Interviewer: What is the target?

Designer: A metalloregulator of the ArsR/SmtB family of transcription factors, possibly just one domain of it.

Interviewer: The target's sequence is: MLSALGNAKRLLALCRLMDREMAVGALAEAVGLGQSALSQHLARLRDLGIVATRRDGQTIYYRLASDDARRLIGVLYDIYCR

The starting binder, a nanobody, is: QVQLQESGGGLVQPGGSLRLSCTASESIDRFLIMGWYRQISGKERELVARIILFLDLIDYSDSVKGRFTITRDNTKNTVYLQMNSLKRGDTAVYYCNAIMLDSGRLGQIWGQGTQVTVSS

Co-folded model of the target and the binder:
């Protein structure tokens, strides 16, 4: 049950990144995940090439890593987030 | 260089069962999505079942729901399709497919296909 809820929140986090890049704290709050748990998911998604980071001062922002990553997440958004 | 090898196809009577296997030449931990498509003669390839690996979500076409089950075994780099209650309309070449990102580009990898024939 908890991992299934976590998987849905992981998809929701990716859906939020469709609109703009976000710092991990704001993203965690938006989807109702602990920041540590979300950071672990984002690190794996970065290794897979789905998300990338940008530093602005002391803040790290996550974004969808490429046009192809956005296209993939967009298809999944239409299937599962609408 | 990554390759997918399907096996398990064959001839079966209506109502019968088959299990297809798709083995990757490297770890499937690198893939985003793996799944099965089929091509019925004279038609375009259509989705049968897929696992969205990075989300642990499974999706089936309406025509196979309740009859087919997709599973995986990461230790064997293999995805399976259990096909039960087979019908003549399930006759097709079944293809394994994998999707990955490589240097920011989506790539698709297809197997060579395995024939499933449902006939008495």

Where is the site?

Designer: Mostly on target helices, around Asn7 to Leu14, His41 to Leu48 and Asp68 to Tyr80, plus loop residues Gly49, Ile50 and Ser66. Numbering is sequential along each chain, not an antibody scheme. All structures and binding effects here are computed, not measured.

Interviewer: Would the Leu32→Ile, Asp56→Tyr variant bind weaker or stronger than our reference, the starting design?

Designer: Probably neither; the predictions are roughly equal. In CDR1, Ile32 keeps target Ile50 and trades Leu48 for Leu72. In CDR2, Asp56 only grazes target Asn7 and Arg10, whereas tyrosine reaches Leu2. Binder Phe54 and Leu106 lose target Leu72, so gains and losses may cancel.

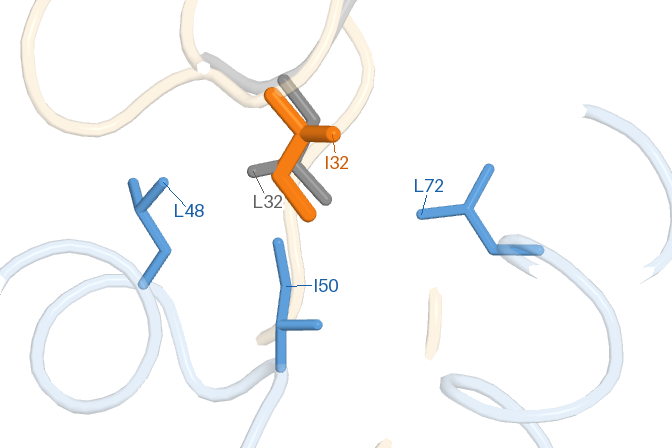
Leu32→Ile beside target Leu48, Ile50 and Leu72, with the old side chain gray, the new one orange and the target's residues blue. Only one of the repeated predictions is pictured each time, with dashes for its possible hydrogen bonds; some don't hold up in repeat predictions, and the text doesn't count them.

Interviewer: Phe54→Trp, Leu55→Thr and Gly104→Thr: good idea or bad for binding?

Designer: Bad; predicted binding drops steeply. In the reference, CDR2's Phe54 nestles among target Leu14, Leu45, Ile50, Leu72, Ile73 and Leu76. Leu55 lies against target Arg10 and Leu11, and CDR3's Gly104 makes a backbone hydrogen bond to target Ser66. The variant has no reliable pose. Tryptophan may overfill the pocket, but any of the three could be responsible.

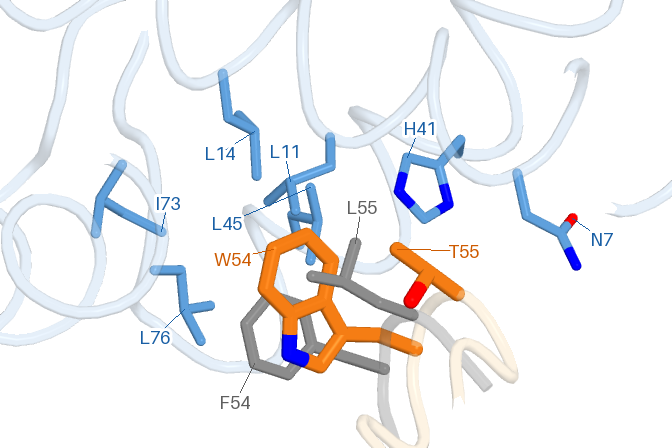
Phe54→Trp and Leu55→Thr amid target Asn7, Leu11, Leu14, Leu45 and Leu76.

Interviewer: Is binding better after Asp59→Val, or not?

Designer: Not better; it is predicted to be about unchanged. Either side chain at this CDR2 position only brushes target Tyr80, so the charge probably matters little.

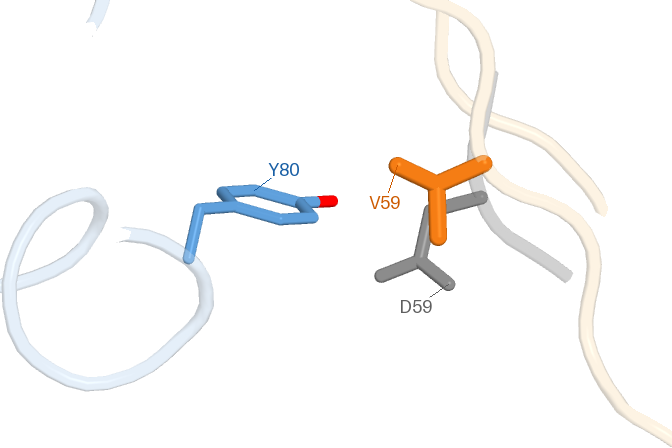
Asp59→Val near target Tyr80.

Interviewer: My colleague thinks the Arg50→Glu, Phe54→Tyr, Asp59→Ser variant binds more poorly than the reference. True?

Designer: Yes, far more poorly in the prediction, with no convincing placement. Binder Arg50 and Asp59 hardly touch the target, so I suspect tyrosine's hydroxyl, which would be costly to bury among leucines. The charge changes could also contribute.

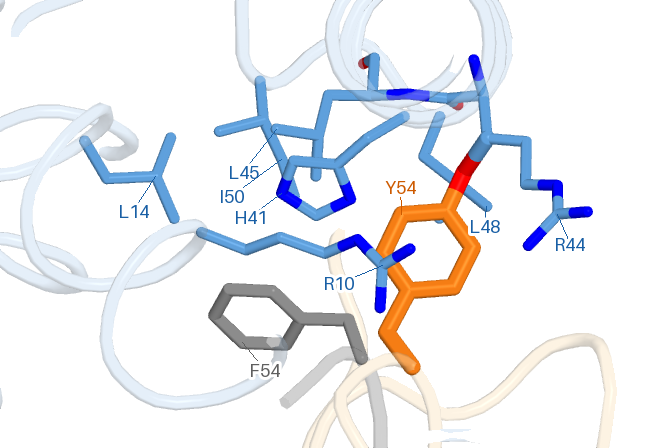
Phe54→Tyr among target Leu14, His41, Leu45, Leu48 and Ile50.

Interviewer: Would Arg30→Ser, Leu55→Gln and Arg105→Asp make binding weaker or stronger?

Designer: Much weaker, most likely, and the pose becomes uncertain. Polar glutamine may suit target Leu11 less than leucine does. Meanwhile, CDR3's Asp105 would put a negative charge near target Asp68, and CDR1 loses a faint touch on target Leu48. These effects can't be separated.

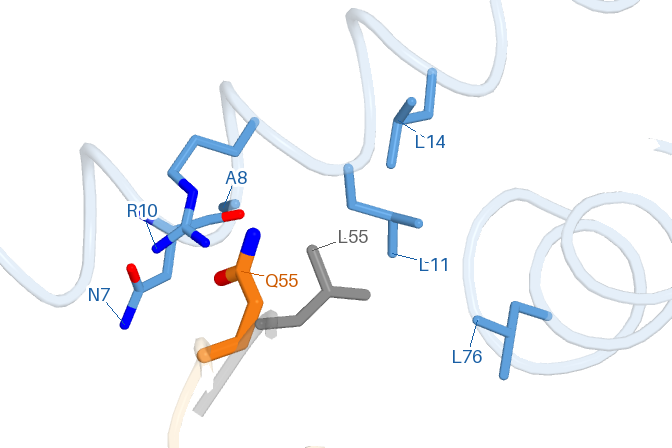
Leu55→Gln, laid onto the earlier design's pose, near target Asn7, Arg10 and Leu11.

Interviewer: Ile52→Met with Phe54→Ile: good idea or bad?

Designer: Bad; expected affinity falls sharply. CDR2's Ile52 normally rests on target Leu76 and Tyr80, next to the Phe54 pocket. Both replacements are hydrophobic, yet no dependable pose emerges, which suggests that shape matters too.

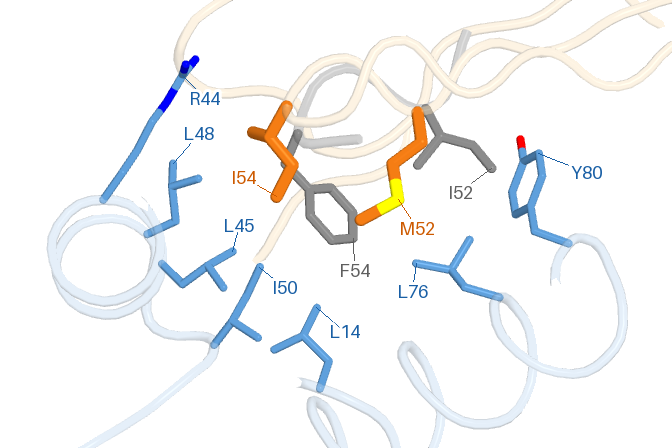
Phe54→Ile and Ile52→Met with target Leu45, Ile50, Leu76 and Tyr80.

Interviewer: Is binding better after Phe54→Val alone?

Designer: No, it is predicted to be far worse. This substitution by itself is enough to lose a credible pose. Valine is presumably too short to span the target leucines and isoleucines that the ring reaches.

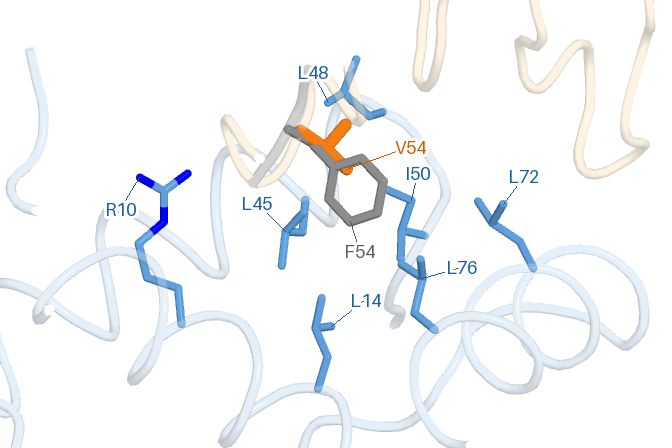
Phe54→Val amid target Leu14, Leu45, Ile50, Leu72 and Leu76.

Interviewer: My colleague expects Gly104→Lys to bind more poorly. Does it?

Designer: No, modelled binding is comparable. Lysine retains the backbone hydrogen bond to target Ser66 and adds some packing there, while binder Phe54 loses target Leu14. A main-chain bond can survive a new side chain, which may explain the tolerance.

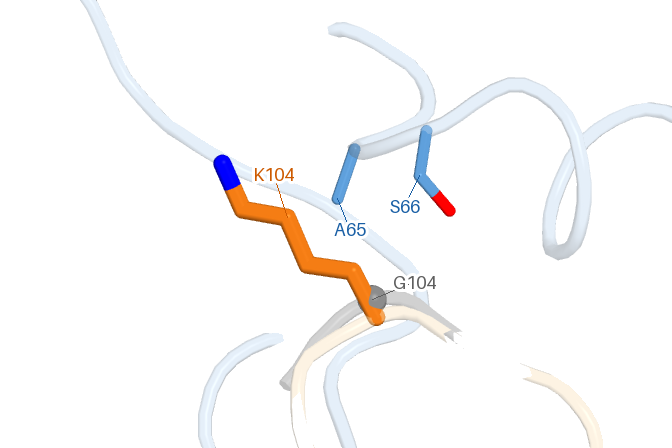
Gly104→Lys beside target Ala65 and Ser66.

Interviewer: Would Leu55→Phe with Asp59→Ser be weaker or stronger?

Designer: Weaker, most likely. Phe55 keeps leucine's contacts, including the backbone bond to target Asn7, and adds Leu14 and His41. But binder Phe54 gives up target Leu14, Ile50 and Leu72 for His41, Arg44 and Leu48. The new ring may be crowding its neighbour out of position. Ser59 remains marginal, though its effect isn't isolated.

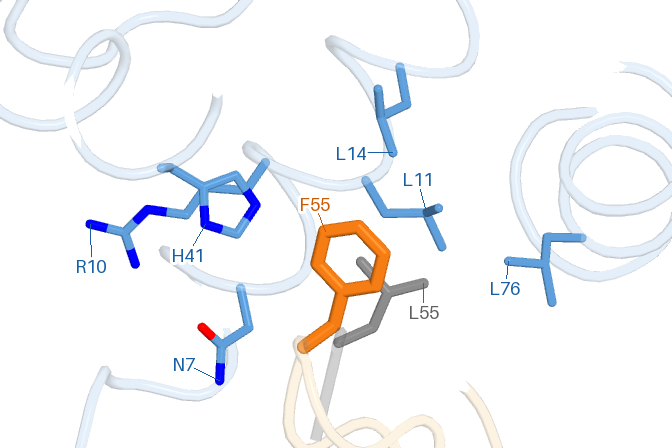
Leu55→Phe with target Asn7, Arg10, Leu11, Leu14 and His41.

Interviewer: Leu106→Tyr: good idea or bad?

Designer: Neither, really; predicted binding holds steady. This CDR3 residue keeps its backbone bond and packing with target Asp68 but loses Leu72. The Asp68 contact may be the more important one.

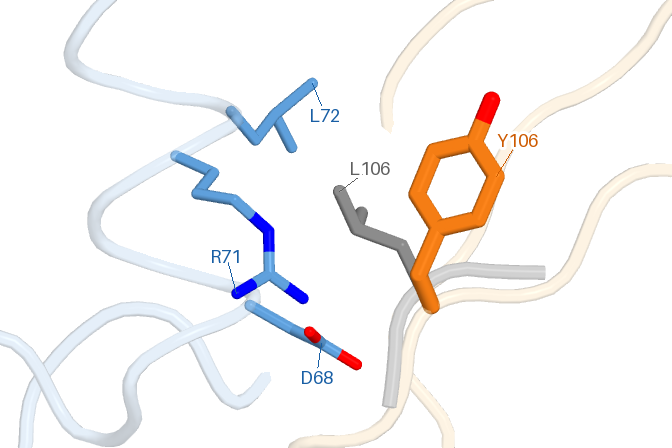
Leu106→Tyr beside target Asp68, Arg71 and Leu72.

Interviewer: Is binding better after Asp59→Gly, Leu101→Ile and Leu106→Met?

Designer: Not better; about the same, as modelled. In CDR3, Ile101 keeps target Gly49 and swaps Ile50 for Ala69, while Met106 reproduces leucine's contacts. Gly59 loses only a glancing touch. Binder Asp29 gains a backbone bond to target Arg44, perhaps offset by Phe54 leaving target Leu72.

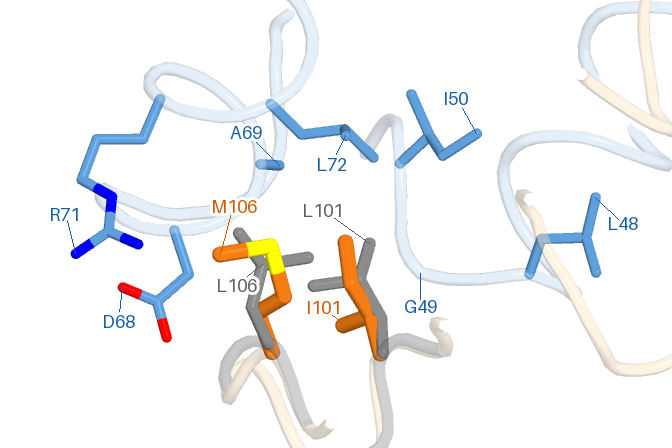
Leu101→Ile and Leu106→Met with target Gly49, Ile50, Asp68, Ala69 and Leu72.

Interviewer: My colleague thinks Leu101→Met binds more poorly. Is that so?

Designer: No, it is predicted to bind more strongly, and becomes the reference. Met101 keeps target Gly49 and exchanges Ile50 for Ala69, while binder Phe54 loses target Leu14. Ile101 had the same partners, so contacts alone don't explain the gain. An unbranched, flexible side chain may simply fit more comfortably.

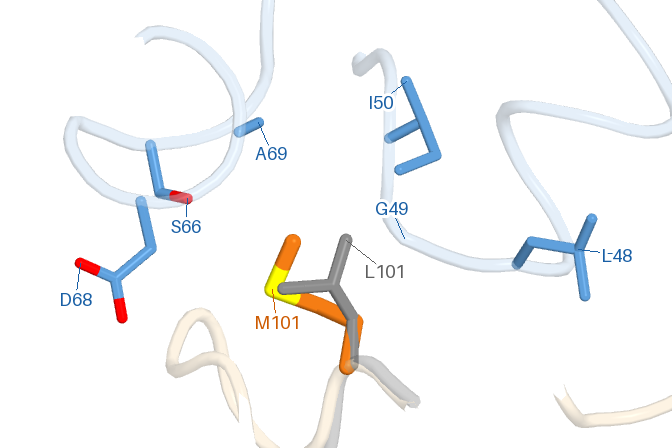
Leu101→Met near target Gly49, Ile50 and Ala69.

Interviewer: Would Leu106→Gly be weaker or stronger than this new reference?

Designer: Weaker, most likely. Glycine loses the packing on target Asp68 and Leu72, and even the backbone bond to Asp68. Several CDR2 contacts shift as well. Since tyrosine and methionine keep that bond, a substantial side chain probably holds the loop in place.

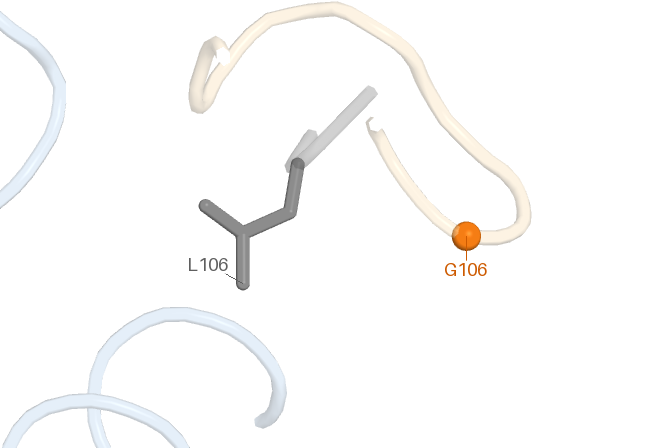
Leu106→Gly, with the old binder laid onto the new pose and no target residue close enough to draw.

Interviewer: Ile33→Arg, Arg50→Trp and Asp56→Tyr: good idea or bad?

Designer: Bad; computed binding drops. In this reference, Asp56 forms a salt bridge with target Arg10, which tyrosine gives up while reaching Leu2. Arg33 loses isoleucine's light touch on target Leu72 and Leu76, Trp50 only skims target Tyr80, and binder Ile52 comes off target Leu76 and Tyr80. An earlier variant tolerated Tyr56, so the changes at 33 and 50 may be disturbing that hydrophobic patch.

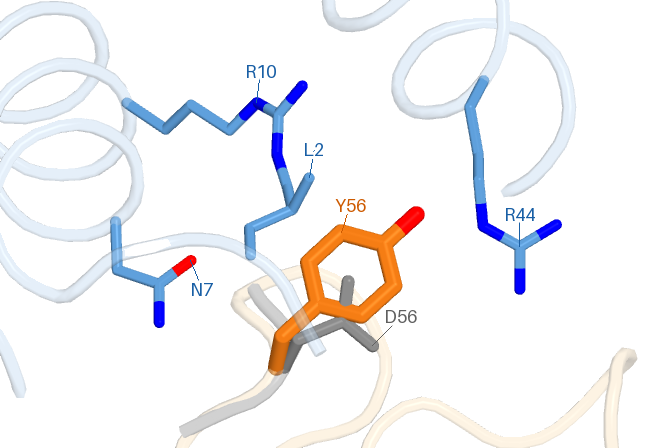
Asp56→Tyr with target Leu2, Asn7, Arg10 and Arg44.

Interviewer: Is binding better after Leu57→Met and Asp102→Val?

Designer: Better, yes, in the prediction, and both carry forward into the reference. CDR2's Met57 lies against target Asn7 and Tyr80 just as leucine does, and CDR3's position 102 makes no lasting contact either way. The contacts don't account for the gain or show which substitution supplies it.

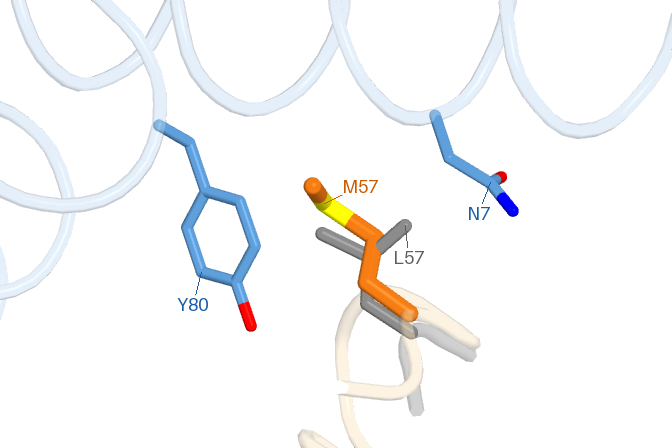
Leu57→Met beside target Asn7 and Tyr80.

Interviewer: My colleague thinks Phe31→Leu, Ile58→Thr and Gly107→Gln bind more poorly together. True?

Designer: No, the variant is predicted to bind more strongly, and all three are kept. In CDR2, Ile58 only brushes target Tyr80, whereas Thr58 makes a backbone hydrogen bond to it, though binder Asp59 loses its packing there. Leu31 grazes target Leu48, and Gln107 makes no stable contact. The new bond is a plausible cause, but it isn't isolated.

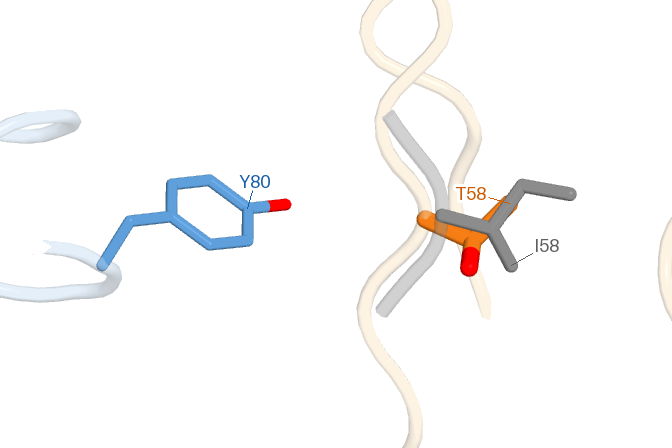
Ile58→Thr beside target Tyr80.

Interviewer: Which design comes out best overall?

Designer: That one, carrying Phe31→Leu, Leu57→Met, Ile58→Thr, Leu101→Met, Asp102→Val and Gly107→Gln. It is predicted to bind far better than the start, with a confidently modelled interface.

Its sequence is: QVQLQESGGGLVQPGGSLRLSCTASESIDRLLIMGWYRQISGKERELVARIILFLDMTDYSDSVKGRFTITRDNTKNTVYLQMNSLKRGDTAVYYCNAIMMVSGRLQQIWGQGTQVTVSS

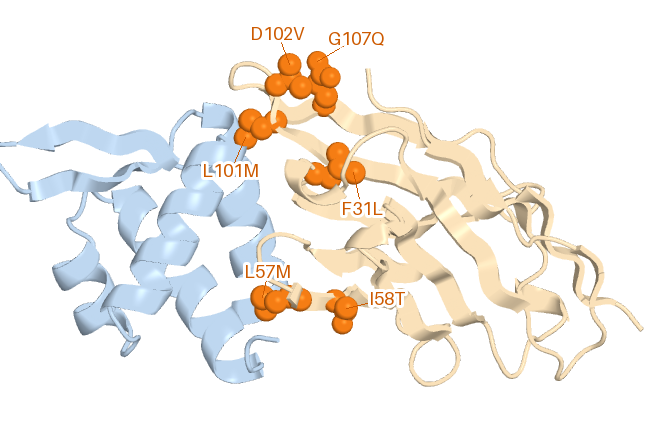
The whole final complex, with the target pale blue, the binder pale orange and side chains that differ from the start as orange spheres.

Interviewer: So what does this target want from a binder?

Designer: The predictions favor phenylalanine at binder position 54, filling the hydrophobic pocket of target Leu45, Ile50, Leu72, Ile73 and Leu76. Around it they favor aliphatic side chains: Leu32 on target Leu48 and Ile50, Ile52 on Leu76 and Tyr80, and Leu55 on Arg10 and Leu11. Methionine suits 101, against target Gly49 and Ala69. Met57 and Thr58 sit well by target Tyr80, though each arrives with other substitutions.

Backbone hydrogen bonds secure the edges, from binder 55 and 56 to target Asn7, 58 to Tyr80, 104 to Ser66 and 106 to Asp68. Binder Arg105 also pairs with target Asp68. Positions 59 and 104 look tolerant, while 106 needs some bulk.

The predictions argue against shrinking Phe54 or putting glycine at 106. Less certainly, since these come in combinations, they disfavor other aromatics at 54, polar or bulkier residues at 55, and a negative charge at 105.